Side-chain requirements of a minibinder against a bacterial ABC-type quaternary amine transporter

The chosen site on this bacterial ABC-type quaternary amine transporter posed a problem of mixed chemistry. Aliphatic and aromatic side chains lay among amides, basic groups and exposed backbone, so a binder had to cover nonpolar surface without depriving polar groups of their hydrogen bonds. The structures and binding effects described here were all computed, and none was measured.

Target sequence: MVQLINVENISKTFGDKVVLNDLSLTIDKKEVVTLIGSSGCGKSTLVRCIAGLESIQKGKITIDNTEVKNVKSVAGKIGMVFQNFNLFPHYTVLDNVSKPLQTIKKMKKSEADELGRELLKKVHLEDQASQYPSTLSGGQKQRVAIARALAMNPEIMIFDEPTSSLDPELAHEVFETIRDLAEEGQTMIIVTHQINAIKNFATRVVFLSHGKIAAQGDVETMFGKSDNEELNKFLKMVDFDDLKE

Starting binder, 70 residues: MDAWEMFEKMNSFKGLSDEEIRKEVNKLVSELKSIDELDIVIYLLQQFMNSSKVYIIAYEVLEERKKKHQ

Modelled complex:
């Protein structure tokens, strides 16, 4: 396995509050790593530190042998997908995806639009290329955001609660798209409470608690028989919510 | 300043009021070294801004300034 990300003994504080506490994690190429844990346990903070969007107070993070110092140092290696879509309402669906190819990669408009349509086809939105974000469902908006992130050909895609604002039907559409990308070999980190959605394609599960990794392993180990009482308590809470769906 | 420096400053605006964000973004736009940096800032907002309030306000200011320059 080829290591892509190395998180070495990092700590993150906001004022007096310690959010990550001497945390270490490695991620290999083609892995699909799911971060789970209770609200406030550090999941989103960790992925933002990896992306250079939050500073760390101790330790070091590297992505493909590049130390993460700020977003500039790693922006070309990372695609981010947040809960909010960050679509520009006055841009067409196609322009939302293809504009970075023109402005950042300096592609000709015709070439950028051609690649943009290919990316939209990959997320099943090729027929909506000339439409505007206001005509799209939340699931479609998120798939546009995924296509936009893919345009920069990132080494890793980071999904930070990508479906938390979506109805279950729309969330399913987004997770099917993510699964398809994972099956093509895309390295990923996924922060989500939708455990059942990722069981079939996640390669490793990492359980965070109180700013530390409390357990990690493959899907069968983590969701099957575990000696970790805190993980088992967490999974009971998630299973109860899943039964309501 | 360049687009990356502006983005890093805007990334610290979470917690400010709408009026404070708008005022600070307008100030930062006036400090950009050229109008060509605006498209790069717009890309960084789309891809990396994790605050929807900062994102929307900054987008509005940047698009207004881009139109005025044209």
């Amino acid at each position: 396995m080829v290591q892509l990300i190395n998180v070495e003994n990092i700590s993150k504080t906001f004022g007096d509050k310690v959010v990550l506490n001497d945390l270490s994690l490695t991620i290999d190429k083609k892995e699909v790593v799911t971060l789970i844990g209770s609200s406030g346990c550090g999941k989103s903070t960790l992925v933002r530190c990896i992306a250079g969007l939050e500073s760390i107070q101790k330790g070091k993070i590297t992505i493909d042998n590049t130390e993460v110092k700020n977003v500039k140092s790693v922006a070309g290696k990372i695609g981010m997908v947040f809960q909010n879509f960050n679509l520009f309402p006055h841009y067409t669906v196609l322009d939302n995806v293809s504009k970075p190819l023109q402005t950042i990669k300096k592609m000709k408009k015709s070439e950028a639009d051609e690649l943009g349509r290919e990316l939209l086809k990959k997320v099943h939105l090729e027929d909506q290329a000339s439409q505007y974000p206001s005509t799209l469902s939340g699931g479609q908006k998120q798939r546009v955001a995924i296509a936009r992130a893919l345009a920069m050909n990132p080494e890793i895609m980071i999904f930070d609660e990508p479906t938390s604002s979506l109805d279950p039907e729309l969330a399913h559409e987004v997770f099917e798209t993510i699964r398809d990308l994972a099956e093509e070999g895309q390295t990923m980190i996924i922060v989500t409470h939708q455990i059942n959605a990722i069981k079939n394609f996640a390669t490793r599960v990492v359980f965070l608690s109180h700013g530390k990794i409390a357990a990690q392993g493959d899907v069968e180990t983590m969701f099957g028989k575990s000696d970790n009482e805190e993980l088992n308590k967490f999974l009971k809470m998630v299973d109860f919510d899943d039964l309501k769906e | 300043m360049d687009a990356w420096e502006m983005f890093e400053k805007m990334n610290s605006f979470k917690g400010l009021s709408d009026e404070e964000i708008r005022k600070e973004v307008n100030k930062l736009v006036s400090e950009l070294k050229s109008i060509d940096e605006l498209d790069i800032v717009i890309y960084l907002l789309q891809q990396f801004m994790n605050s929807s309030k900062v994102y929307i306000i900054a987008y509005e200011v940047l698009e207004e300034r881009k139109k005025k320059h044209q």

Each design made one change to the current lead, initially the starting binder, and was compared with it. Changed residues belong to the binder, and their contact partners to the target.

1. Gln47, in the binder's third helix, was changed to Ile. The glutamine had hydrogen-bonded to the backbone of Met80 and rested against Ala149. Introduced into the binder, the change gave a predicted affinity that was severely compromised, and it was discarded. Ile47 touched only Arg148, while binder Leu45 and Tyr55 lost hydrogen bonds to the target's Asn86–Leu87 loop. A branched hydrocarbon probably could not replace a flexible amide that reached the target's backbone.

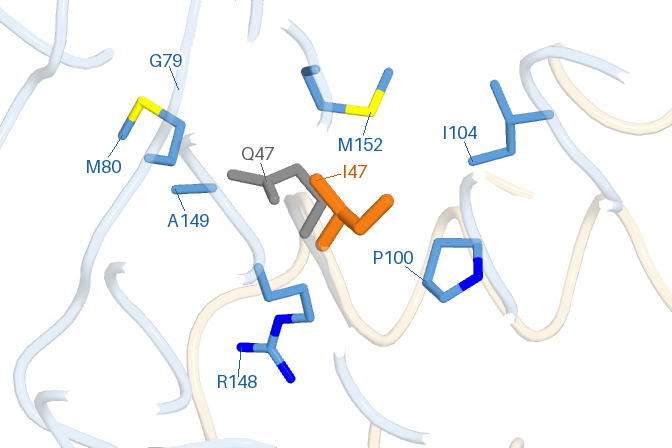
Gln47 to Ile near Met80, Arg148 and Ala149, with the old side chain gray, the new one orange and target residues blue. Throughout, dashed lines are the polar contacts of just the one model drawn; the text counts only contacts that most of the models share.

2. Tyr43, in the third helix, was changed to Ser. Its ring had lain against Pro100, Ile104 and Met152. With this change applied, binding was predicted to go up, and the design became the current lead. Ser43 retained Pro100 and Ile104 and hydrogen-bonded to Thr103. Binder Leu44 now reached Ile104, and binder Gln47 exchanged Met80 and Ala149 for Pro100 and a hydrogen bond to the Arg148 backbone. Removing the ring may have let the helix settle more favorably.

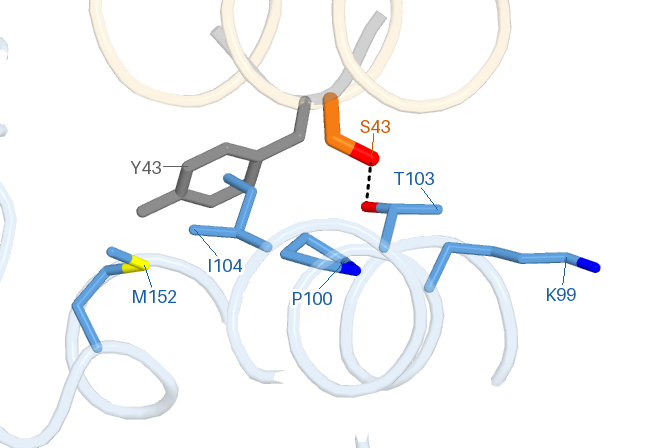
Tyr43 to Ser, with target Pro100, Thr103, Ile104 and Met152.

3. Gln46, in the third helix, was changed to Glu. It had packed against Phe88 and Arg148, with hydrogen bonds to Asn96 and, through backbone atoms, Asn86 and Arg148. The predicted outcome was a large loss of affinity, and Gln46 stayed. Glu46 kept the packing but lost the bonds to Asn86 and Asn96, and formed no salt bridge with Arg148. The site probably needed the amide's hydrogen-bond donor, which a carboxylate lacks.

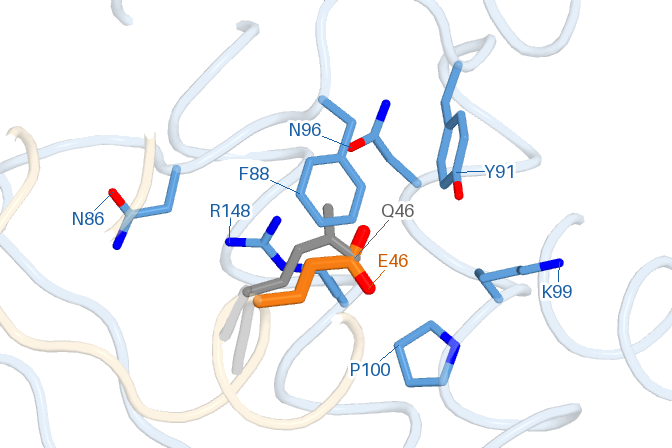
Gln46 to Glu, with target Asn86, Phe88, Asn96 and Arg148.

4. Phe7, which packed against Leu53 and Val71 from the first helix, was changed to Ile. The change gave a computed affinity that was compromised, and it was not kept. Ile7 made no stable contact with the target. Although hydrophobic, it was apparently too short to span the gap that the ring had crossed.

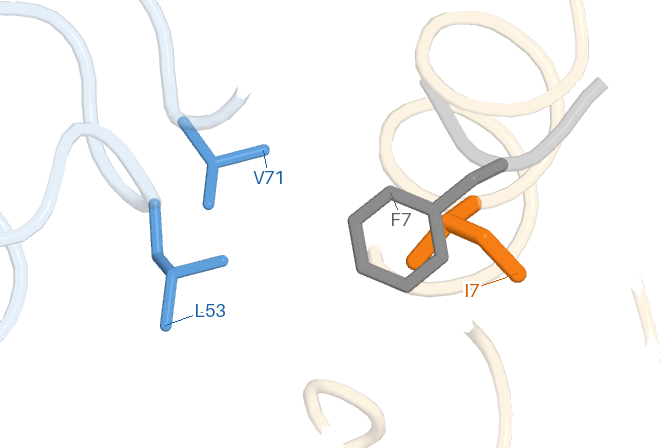
Phe7 to Ile, with target Leu53 and Val71.

5. The same Phe7, in contact with Leu53 and Val71, was changed to Val. Binding was expected to go down sharply, and the phenylalanine remained. Val7 also lost its hold on the target, binder Asn11 lost its hydrogen bond to the Leu53 backbone, and binder Phe48 left Ala75. A new salt bridge between binder Asp39 and target Lys99 did not compensate. The greater penalty for the smaller residue suggested that reach mattered here.

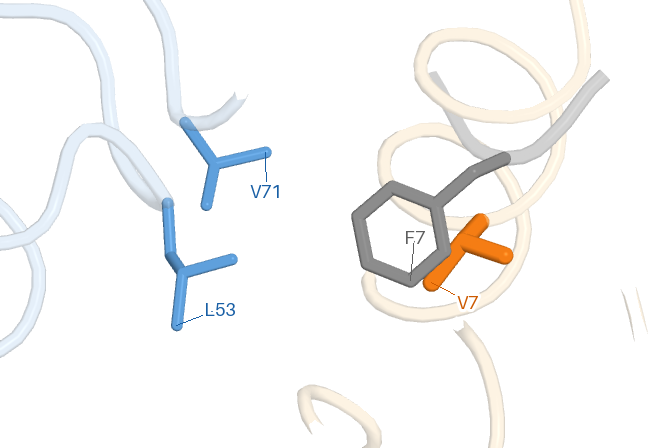
Phe7 to Val, with target Leu53 and Val71.

6. Trp4, in the first helix, was changed to Asp. Its indole had covered Val71, Lys72 and Ala75. The prediction was a large loss of affinity, and the change was rejected. No reliable binding pose emerged, so new contacts could not be assigned. A small charged group was presumably a poor cover for this largely nonpolar patch, even with a lysine nearby.

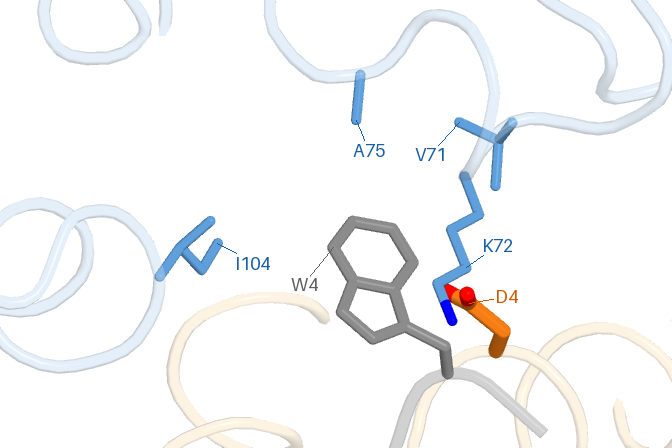
Trp4 to Asp, with the variant overlaid on the earlier design's pose beside target Val71, Lys72 and Ala75.

7. Ser43, which touched Pro100 and Ile104 and hydrogen-bonded to Thr103, was changed to Phe. Introduced into the current lead, the change lowered the predicted affinity, so the serine was retained. Phe43 packed much as the original tyrosine had, reaching Met152 but making no bond to Thr103. Binder Leu44 lost Ile104, and binder Gln47 lost Pro100. Either ring thus seemed to hold its neighbors away from the target.

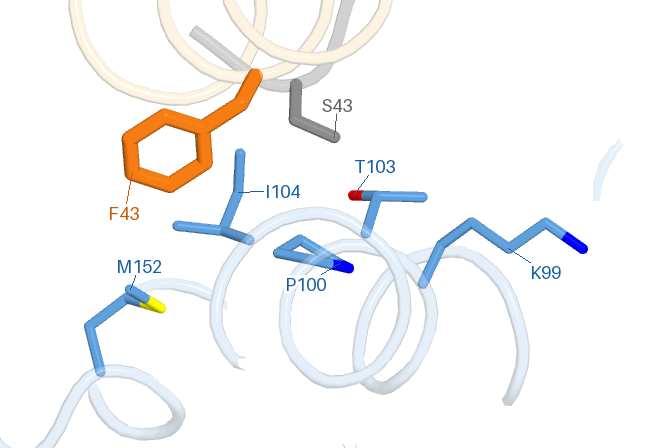
Ser43 to Phe, with target Pro100, Thr103, Ile104 and Met152.

8. Asp2, in the binder's N-terminal loop, was changed to Tyr. It had formed a salt bridge with Lys72 in the starting binder but only grazed that residue in the current lead. Modelled binding stayed essentially flat, and the change was not adopted. Tyr2 found no lasting partner, suggesting that this peripheral position contributed little.

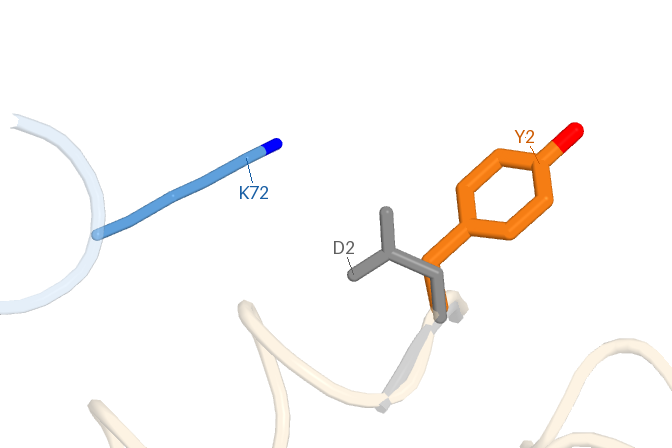
Asp2 to Tyr, with target Lys72.

9. Trp4, lying over Val71, Lys72 and Ala75, was changed to Tyr. The predicted outcome was a loss of affinity, and Trp4 stayed. Tyr4 touched the same residues, but binder Leu44 lost Ile104 and binder Phe48 lost Ile78. An aromatic ring was better tolerated than aspartate, yet the broader indole probably covered the patch more fully.

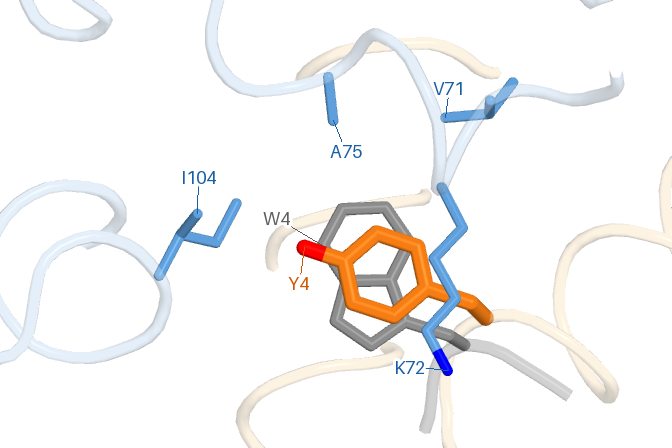
Trp4 to Tyr, with target Val71, Lys72 and Ala75.

10. Phe48, at the end of the third helix, was changed to Met. Its ring had sat among Val71, Ala75, Ile78 and Met80. The change gave a computed affinity that was reduced, and it was set aside. Met48 kept Val71 and Met80 and gained Leu53, but lost Ala75 and Ile78. A slender, flexible chain probably filled this hydrophobic pocket less well than a rigid ring.

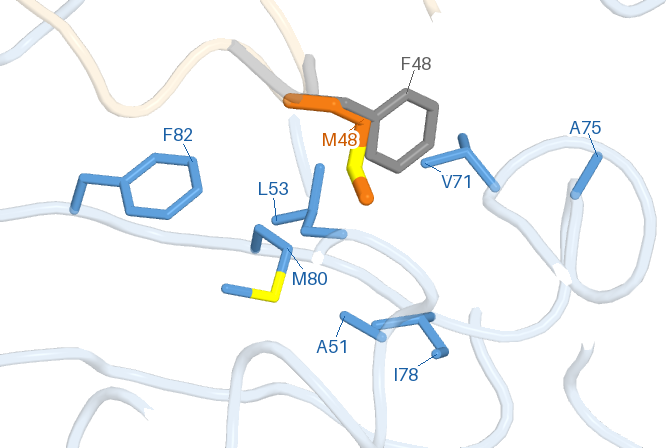
Phe48 to Met, with target Leu53, Val71, Ala75, Ile78 and Met80.

11. Tyr55, in the fourth helix, was changed to Gln. It had packed against Asn86 and Phe88 and hydrogen-bonded to the backbone of Asn86 and Leu87. With the change applied, binding was predicted to stay about level, and the current lead stood. Gln55 kept only the packing against Asn86. The tyrosine's hydrogen bonds therefore appeared to offer little net benefit, perhaps because water could replace them.

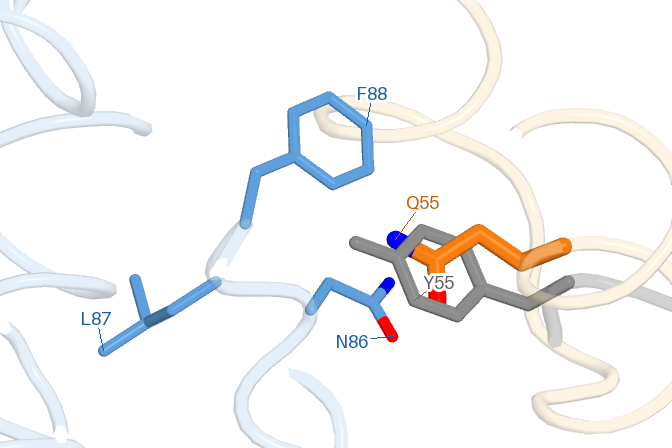
Tyr55 to Gln, with target Asn86, Leu87 and Phe88.

12. Asn50, which touched Phe82 from the loop after the third helix, was changed to Asp. The prediction was no appreciable change in affinity, and Asn50 was kept. Asp50 packed against Arg48, Leu53 and Phe82 and formed a salt bridge with Arg48, but also lay close to the target's Glu54. Attraction and repulsion may have roughly cancelled.

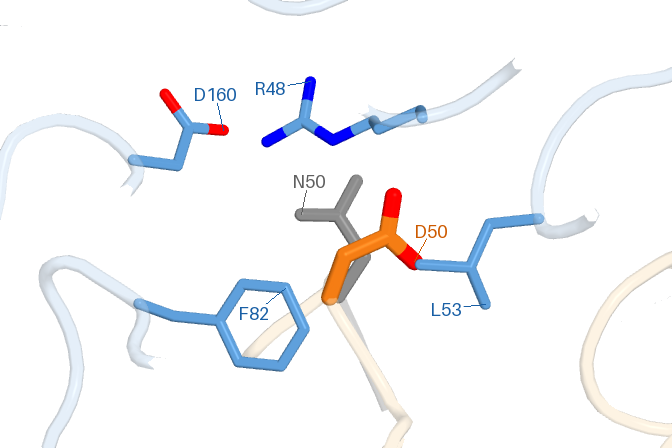
Asn50 to Asp, with target Arg48, Leu53 and Phe82.

13. Leu44, which rested on Ile104 from the third helix, was changed to Met. Introduced into the binder, this gave a predicted affinity that was compromised, so the leucine remained. Met44 only brushed Ile104. Leucine's compact, branched end probably matched that surface better.

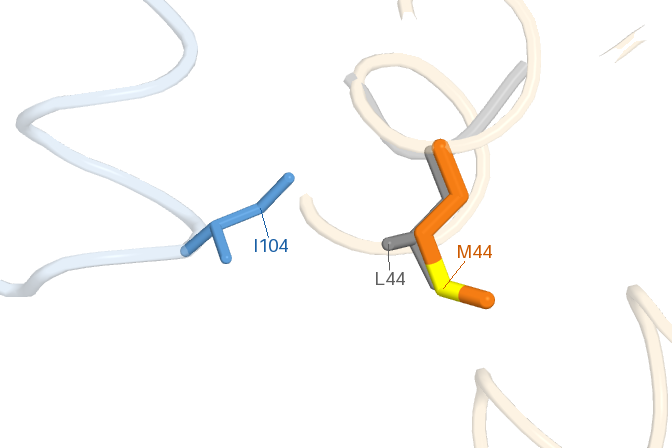
Leu44 to Met, with target Ile104.

14. Ile42, which touched Phe88 from the third helix, was changed to Pro. Binding was expected to stay roughly flat, and the change was not carried forward. Pro42 still packed against Phe88, so its ring apparently supplied enough nonpolar surface. Proline often disrupts helices, and the contacts did not explain why it was tolerated here.

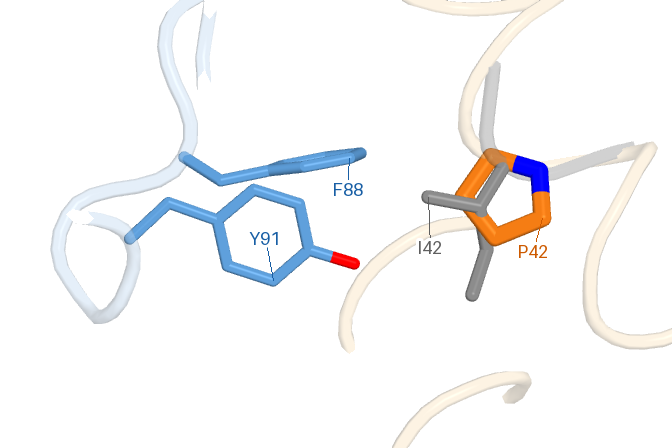
Ile42 to Pro, with target Phe88 and Tyr91.

15. Tyr55, with its packing against Asn86 and Phe88 and its hydrogen bonds to the Asn86–Leu87 backbone, was changed to Leu. The predicted outcome was a gain of affinity, and the design became the current lead. Leu55 kept the packing without the hydrogen bonds, and binder Gln46 gained packing against Asn86. A compact nonpolar group seemed to fit best, retaining the Phe88 contact that glutamine had lost and perhaps leaving more room than tyrosine.

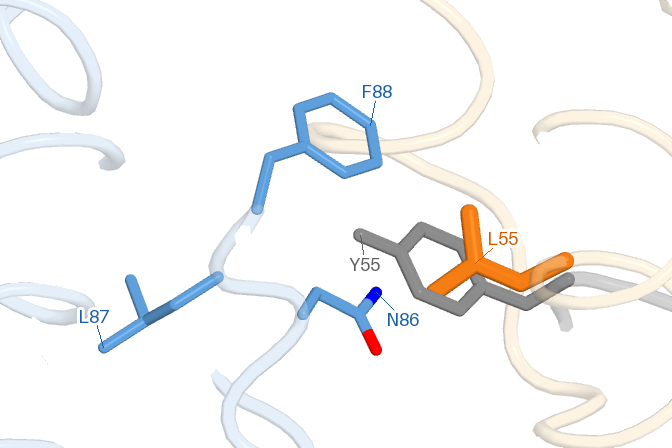
Tyr55 to Leu, with target Asn86, Leu87 and Phe88.

Design 15 was the best overall, carrying Tyr43 to Ser and Tyr55 to Leu. Its interface was modelled with confidence, and it was predicted to bind far better than the starting binder.

Final binder: MDAWEMFEKMNSFKGLSDEEIRKEVNKLVSELKSIDELDIVISLLQQFMNSSKVLIIAYEVLEERKKKHQ

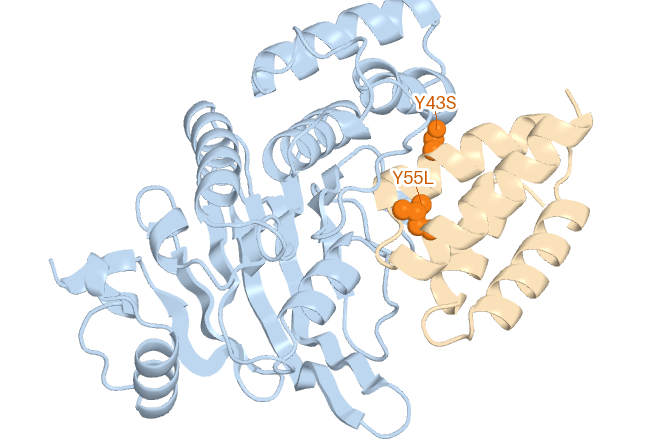
The final complex, with the target pale blue, the binder pale orange and the side chains that differ from the start as orange spheres.

The predictions favored large aromatic residues at binder positions 4, 7 and 48, where Trp, Phe and Phe covered the target's nonpolar surface from Leu53 and Val71 to Met80. They favored glutamine at binder positions 46 and 47, hydrogen-bonding to the target's Asn86, Asn96 and Arg148. Around these anchors they preferred a small polar Ser43 beside target Thr103, Leu44 against target Ile104, and Leu55 against target Asn86 and Phe88. Binder positions 2, 42 and 50 tolerated the substitutions tried, without benefit. The predictions argued against shrinking the aromatic anchors, placing a carboxylate at 4 or 46, making 47 a branched hydrocarbon, putting methionine at 44 or crowding 43 with an aromatic ring.